Substitutions in a minibinder against the bacterial outer membrane lipoprotein Blc

The starting design is a 69-residue, three-helix minibinder that rests mainly on its second helix, with the other helices and the N-terminal loop alongside. All structures and binding outcomes here are predictions, with no measured affinities behind them.

Target, Blc: MRFLLAVVAAFLLSACSSPTPPEGVKVVQNFDVQRYLGKWYEIARFDHRFESGLEQVTTTYSLRDDGGLNVINRGYNPDRGMWQQSMGEAYFTGNPRTAALKVSFFGPFYGGYNVIALDDNYRYALVCGPDRDYLWILSRTPSLPAKVKQQMLEIASRQGFAVEKLLWIKHAP

Starting binder: QELYREFSDLSKEANEAMRLLRRAEKTGSATFTSRQREIIKDLYYYLKFAGADDEEGQELMALIERLLR

Folding the sequences together gives this model.
């Protein structure tokens, strides 16, 4: 306890670095966070242990008084017959009109959150994490039009993401 | 309807993992139940997302690797 606590305390007193977008990705510019708020359905993901097995996954963003975002992730675990929820916070890593953020669900550990495609009406988003092993497709609706799916996959593939690894997430009608 | 928030909260699970790791350090024992090992693995893979480029996160991942080998 004391060793781990002392190590954590020492690093928290130091200037913390922020994650950066993966080299070579194009992060959305002229971003309007107000239009990004509210509920998004997770249509597809690169699967990772922290959300493995979850269906009907949503993420909901609201504005914090400090300029960051509250994050509420929900998902259904069919093996347990139960809903799961995680709460976190996100902050811009630079200019808030550039859609490069960092998100944490536990302590001082922040992962990158970068919007790399977003339509003019803020209905469909392509998001990558701290590296090319993390990718999400988000939608305001529980399904994605076929044309938009093709466009998102093309954008991701051109930027070096292995889109064939995407797991497509079930949502109730 | 089941109450699912307490066991599903990533922060609560990660805090439980930290408690298990602290106990193992104090006692010198790395004996975990199958459920406890899964909880610790959940923290490990979270740190791969959020701690890979962080010195403290890397140290914690290395500790987990030693305790679960």
């Amino acid at each position: 306890m004391r060793f781990l606590l002392a190590v954590v305390a020492a690093f928290l007193l130091s200037a913390c670095s922020s994650p950066t977008p993966p080299e070579g990705v194009k992060v959305v510019q002229n971003f309007d966070v107000q239009r990004y708020l509210g509920k998004w359905y997770e249509i597809a993901r690169f699967d990772h242990r922290f959300e493995s097995g979850l269906e009907q996954v949503t993420t909901t963003y609201s504005l914090r008084d400090d300029g960051g975002l509250n994050v509420i992730n929900r998902g259904y675990n069919p093996d347990r017959g139960m809903w799961q929820q995680s709460m976190g916070e996100a902050y811009f890593t630079g200019n808030p009109r550039t859609a490069a953020l960092k998100v944490s669900f536990f302590g001082p550990f922040y992962g990158g959150y970068n919007v790399i495609a977003l339509d003019d009406n803020y209905r469909y988003a392509l998001v990558c994490g701290p590296d090319r092993d993390y990718l999400w497709i988000l939608s305001r609706t529980p399904s994605l039009p076929a044309k938009v799916k093709q466009q998102m996959l093309e954008i991701a593939s051109r930027q070096g993401f292995a889109v064939e690894k995407l797991l497509w997430i079930k949502h109730a009608p | 309807q089941e109450l699912y928030r307490e066991f599903s909260d990533l922060s609560k699970e990660a805090n439980e993992a930290m408690r298990l790791l602290r106990r193992a350090e104090k006692t010198g024992s790395a004996t975990f139940t199958s459920r406890q090992r899964e909880i610790i693995k959940d923290l490990y893979y979270y740190l791969k997302f959020a701690g890979a480029d962080d010195e403290e996160g890397q140290e914690l991942m290395a500790l987990i690797e030693r305790l679960l080998r």

Target residues are marked as Blc; all others are the binder's. Helix 2 runs from Blc R49, which pairs with E38 and D42, to the aromatic loop of Blc F105, F106 and F109. Helix 1 lies against Blc F105 and F106, and helix 3 against Blc F109. Each round modifies the parent sequence, the best design up to that point.

1. The first round makes Q1->M at the N-terminus and E55->P at the start of helix 3, where neither original residue has a steady target contact. Predicted binding is stronger, and both substitutions enter the parent sequence. Neither new residue makes a steady contact here, so contacts do not explain the gain, although proline often suits the first turn of a helix.

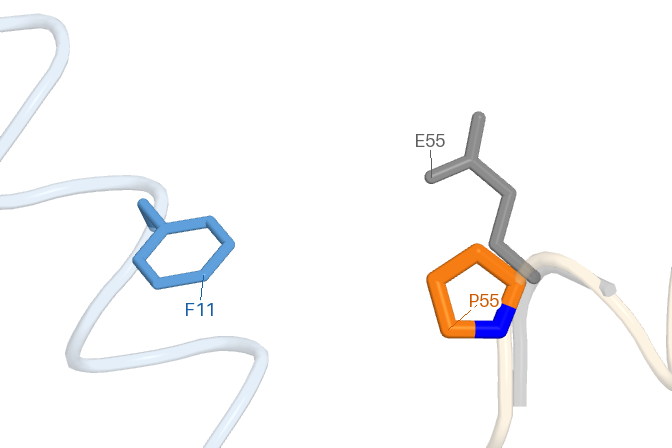
E55->P near Blc F11, with the old side chain gray, the new one orange and target residues blue. These views use one predicted model apiece and draw its polar contacts as dashes; the description keeps to bonds found in a majority of the models.

2. L10->M, K41->L and Y46->A replace residues touching Blc F105, Blc R49 and the aromatic loop, respectively; Y46 also hydrogen-bonds to that loop's backbone and to Blc S104. Predicted binding is much weaker. The binder shifts, M10 meets Blc G107, L41 stays against Blc R49, and A46 touches only Blc F106. Losing the tyrosine's ring and hydrogen bonds is the likeliest cause, though it is not isolated.

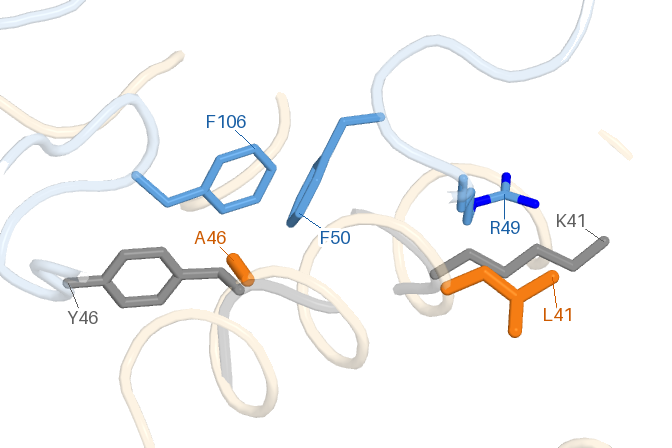
Y46->A and K41->L with Blc R49, F50 and F106, the parent overlaid on the variant's pose.

3. Y45->D and K48->E alter helix 2, and D53->N the following loop. Y45 lies against Blc R49, K48 grazes Blc Y134, and D53 has no steady partner. The combination gives stronger predicted binding and becomes the parent sequence. D45 hydrogen-bonds to the backbone of Blc R49 and F50, while N53 bonds to Blc S17 and touches Blc S18 and P19. E48 still only grazes, and Y4 now lies along Blc F106 to P108. The added polar contacts plausibly help, but no single substitution can be credited.

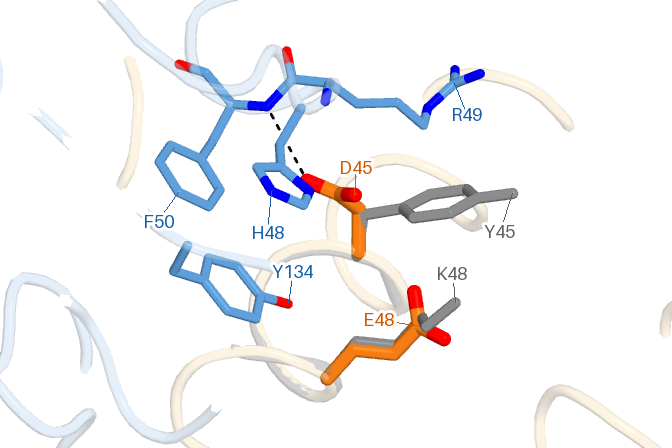
Y45->D and K48->E with Blc H48, R49, F50 and Y134.

4. L10->Y, D42->Y and A50->I enlarge three residues. L10 touches Blc S86 and F105, D42 pairs with Blc R49, and A50 fits against Blc F109 and Y110, sharing a backbone hydrogen bond with the latter. Predicted binding weakens sharply. In the shifted pose, Y10 meets Blc F106, the D42 salt bridge is gone, and I50 reaches Blc G111 but lacks the backbone bond. The added bulk may prevent a close approach.

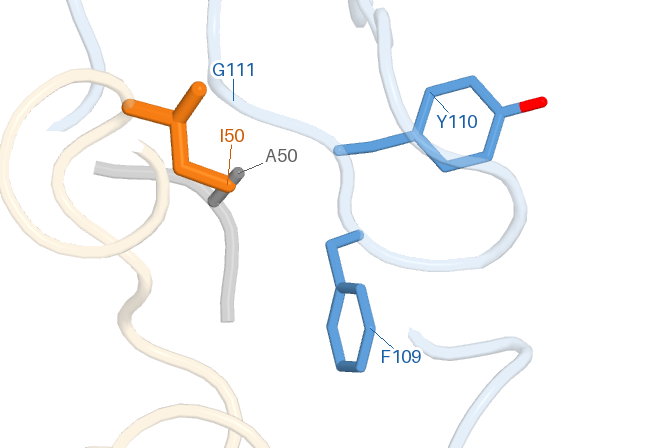
A50->I with Blc F109, Y110 and G111.

5. E2->A and L3->F change N-terminal residues without steady contacts. Here predicted binding is weaker. Both new residues brush Blc F50, the pose shifts, and Y4 leaves Blc F106 to P108. These marginal contacts do not clearly explain the decline.

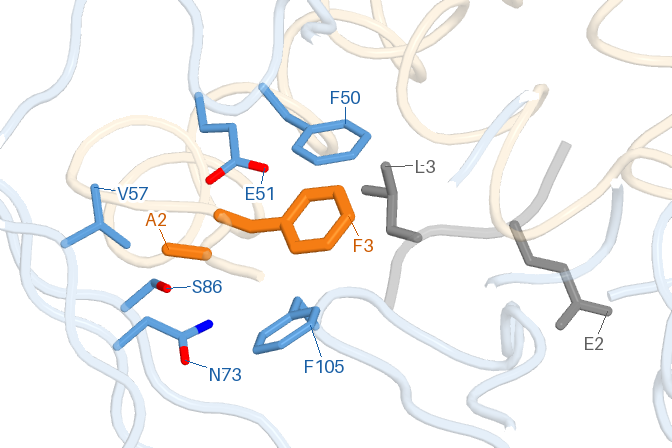
L3->F and E2->A near Blc F50, E51 and F105, the parent overlaid on the variant's pose.

6. Y4->F and Y46->H replace two tyrosines on the aromatic loop, and D42->S replaces a partner of Blc R49. The result is much weaker predicted binding. F4 has no steady contact, S42 hardly reaches Blc R49, and H46 touches Blc F105 and F106 without the backbone hydrogen bonds. The binder shifts and loses contacts with Blc Q85 to M87. The combined loss of polar anchors is probably responsible.

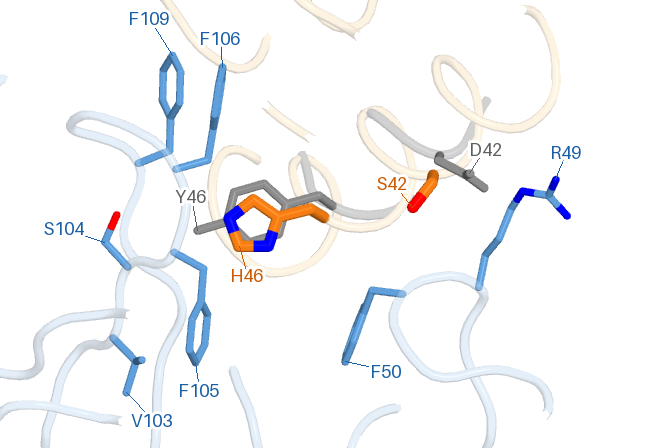
Y46->H and D42->S with Blc R49, F105, F106 and F109.

7. F7->E changes an N-terminal loop residue touching Blc M87, and E56->Y a helix 3 residue touching Blc F109. Predicted binding is about the same, and the parent sequence stays. E7 only skims Blc Q85 and M87, Y56 keeps the Blc F109 contact, and Y4 moves to Blc R74. Unless the effects cancel, these peripheral positions appear tolerant.

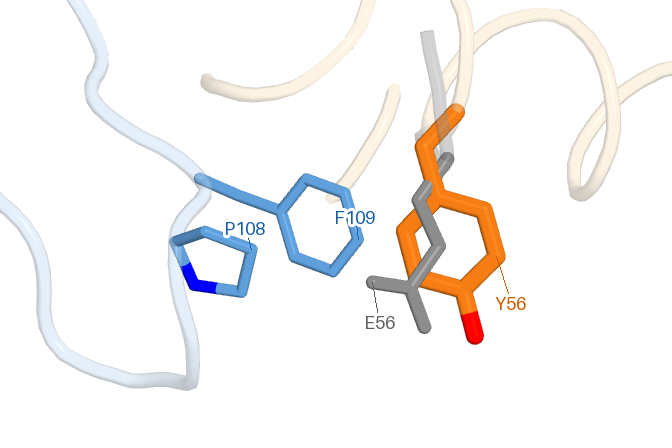
E56->Y with Blc P108 and F109.

8. E38->R, L47->S and F49->I all fall in helix 2. E38 pairs with Blc R49, L47 rests on Blc F109, and F49 sits among Blc F50, V103, G111, P130 and Y134. Predicted binding is far weaker, and no reliable bound arrangement emerges. Charge repulsion, lost hydrophobic contact and a poorly filled pocket could each contribute.

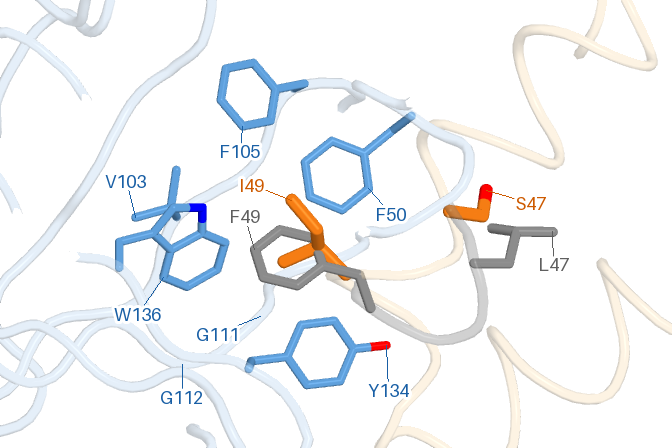
F49->I and L47->S with Blc F50, V103, F105 and Y134.

9. Y4->K, F49->Q and N53->L replace the residues on the aromatic loop's edge, in the pocket, and against Blc S17 to P19. Predicted binding becomes much weaker. The complex cannot be modelled with confidence, so new contacts are unknown. Polar glutamine probably suits the hydrophobic pocket poorly, and leucine's side chain cannot hydrogen-bond.

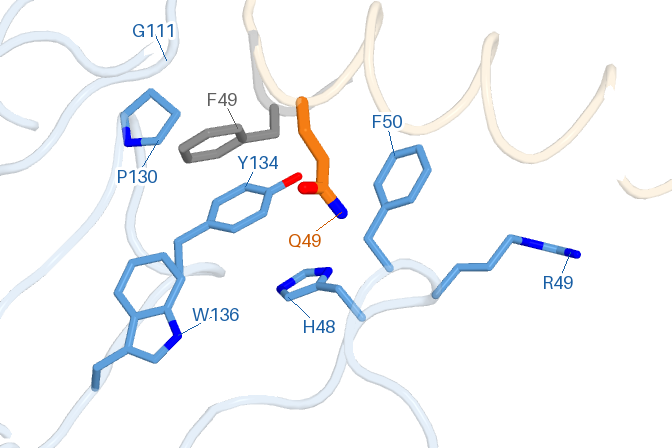
F49->Q with Blc F50, G111, P130 and Y134.

10. Y4->I, L10->W and G57->F affect residues touching the aromatic loop: Y4 along Blc F106 to F109, L10 at Blc F105, and G57 only faintly at Blc F109. A large drop in predicted binding follows. I4 just grazes Blc G81, W10 retains Blc F105, and F57 touches Blc F11 and F109. The binder shifts away from Blc Q85 to M87, suggesting that the larger rings displace it despite adding contacts.

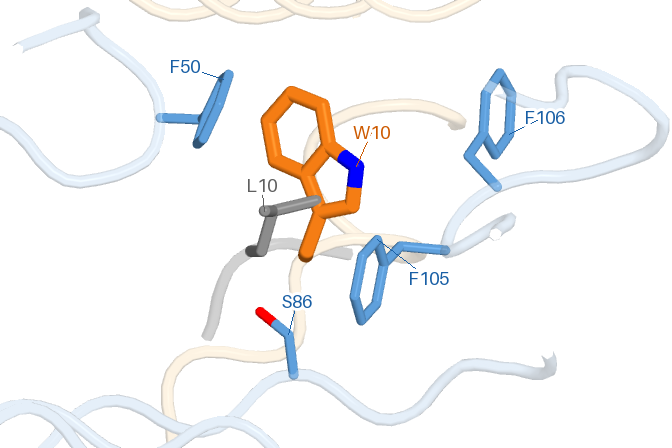
L10->W with Blc F50, S86, F105 and F106.

11. M18->G removes a helix 1 side chain lying on Blc F106, while Y46->H replaces the tyrosine bonded to the aromatic loop's backbone. Predicted binding is considerably weaker. The pose shifts and G18 has no steady contact. H46 bonds to Blc S104 and the Blc F109 backbone, but not to Blc F105 or F106. Histidine seems an incomplete replacement, and glycine may also destabilize helix 1.

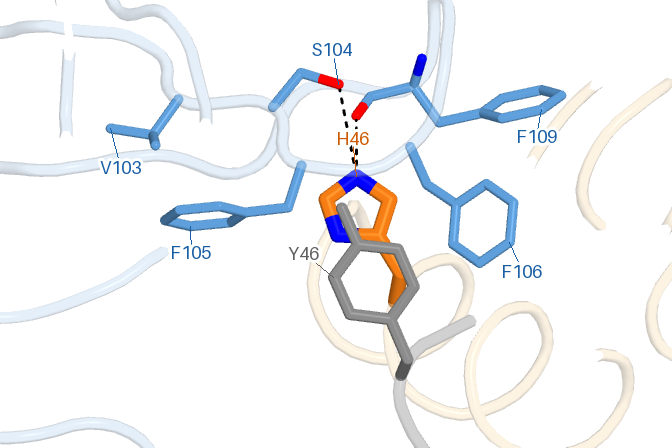
Y46->H with Blc S104, F105, F106 and F109.

12. F49->M changes the pocket residue, and E56->G removes a side chain touching Blc F109. The pair leaves predicted binding far weaker, with no dependable placement of the binder. Flexible methionine may fill the pocket less well than a flat ring, though glycine could also loosen helix 3.

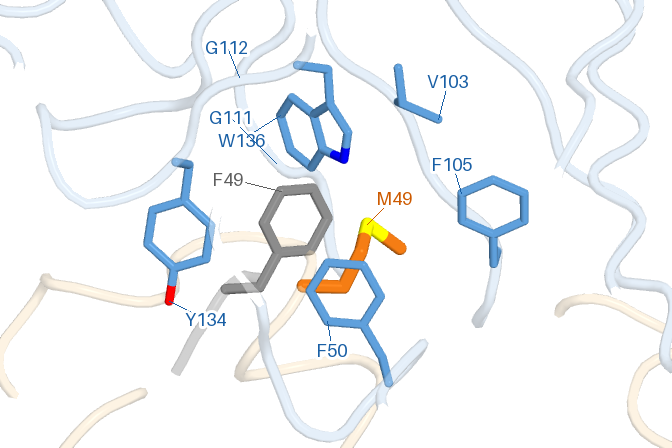
F49->M with Blc F50, V103, G111 and Y134.

13. N15->F alters a helix 1 contact with Blc F106, and A50->V the residue against Blc F109 and Y110. Predicted binding is much weaker than the parent's. In the shifted pose, F15 finds no steady partner, and V50 touches Blc Y110 and G111 without the backbone bond. Isoleucine also loses that bond in round 4, suggesting little room for a branched side chain.

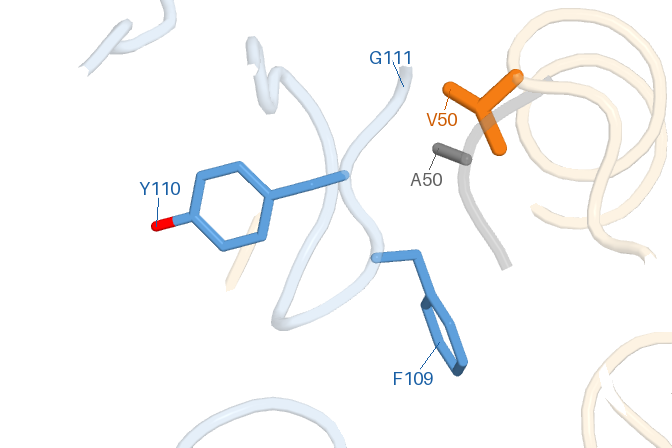
A50->V with Blc F109, Y110 and G111.

14. S8->Q lengthens a loop residue touching Blc S86, and L47->H changes a contact with Blc F109. Predicted binding falls steeply, and the binder's position is uncertain. As in round 8, a polar residue at position 47 may spoil hydrophobic packing, but crowding by Q8 is also possible.

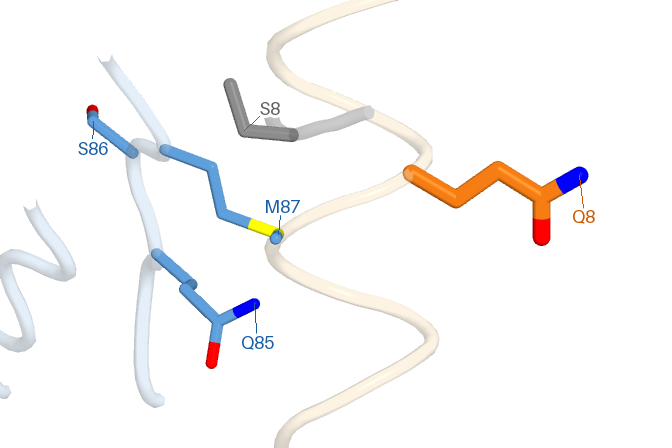
S8->Q with Blc Q85, S86 and M87, the variant overlaid on the parent's pose.

15. D9->M, D45->G and F49->H replace the pocket phenylalanine and two aspartates, D9 bonded to the backbone of Blc Q85 and D45 to that of Blc R49 and F50. Much weaker binding is predicted. The pose shifts, M9 keeps only its backbone bond, and G45 merely brushes Blc F50. H49 retains Blc F50, P130 and Y134 but loses Blc V103 and G111. Lost hydrogen bonds and a less filled pocket probably both matter.

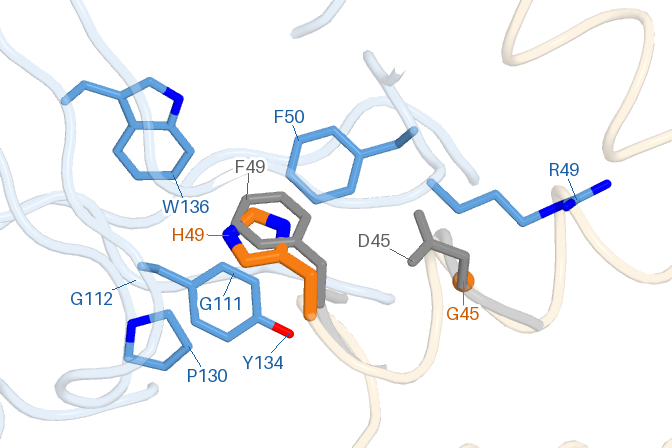
F49->H and D45->G with Blc R49, F50, G111, P130 and Y134.

16. K41->E and E48->R reverse two charges on helix 2, where K41 lies against Blc R49 and E48 grazes Blc Y134. Predicted binding is weaker. E41 forms a salt bridge with Blc R49, and R48 with Blc D131 and D133, but D9 loses its backbone bond to Blc Q85 and Y4 loses some packing. Exposed salt bridges may repay too little to offset these losses.

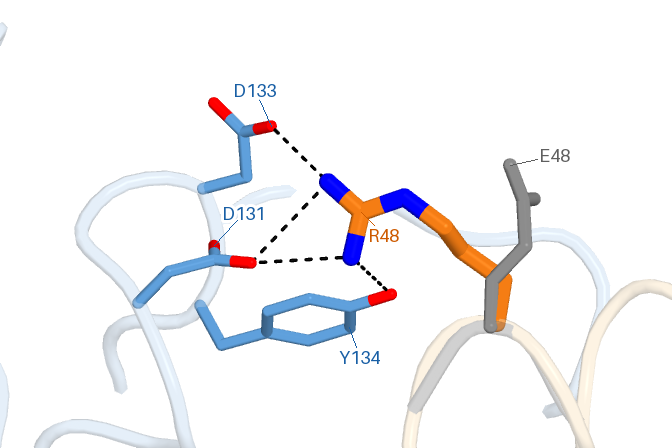
E48->R with Blc D131, D133 and Y134.

The best design is that of round 3, which carries Q1->M, Y45->D, K48->E, D53->N and E55->P and has stronger predicted binding than the start.

Final binder: MELYREFSDLSKEANEAMRLLRRAEKTGSATFTSRQREIIKDLYDYLEFAGANDPEGQELMALIERLLR

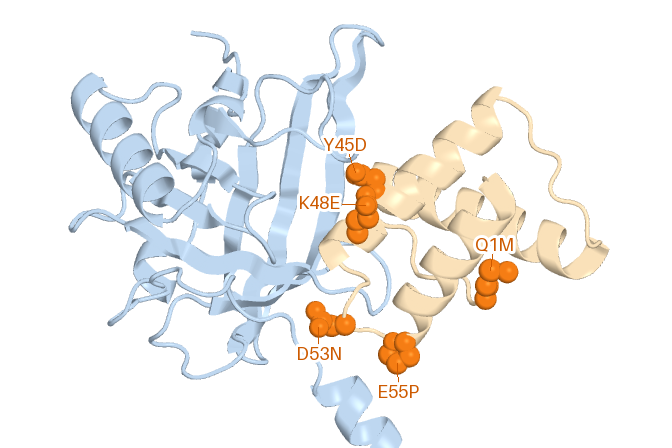
The whole final complex, with Blc pale blue, the binder pale orange and side chains that differ from the start as orange spheres.

Because substitutions always come in groups, individual preferences remain inferences. The predictions favor an interface centered on helix 2: phenylalanine at 49 for the hydrophobic pocket, tyrosine at 46 to pack and hydrogen-bond along the aromatic loop, leucine at 47 against Blc F109, and a small alanine at 50 beside the Blc Y110 backbone. Around this core they favor acidic residues at 38, 42 and 45 near Blc R49, asparagine at 53 toward Blc S17, and leucine at 10 and methionine at 18 against Blc F105 and F106. Positions 7 and 56 appear more permissive. The predictions disfavor replacing either central aromatic residue, making position 47 polar, adding bulk at 10 or 50, and gaining peripheral salt bridges at the expense of existing contacts.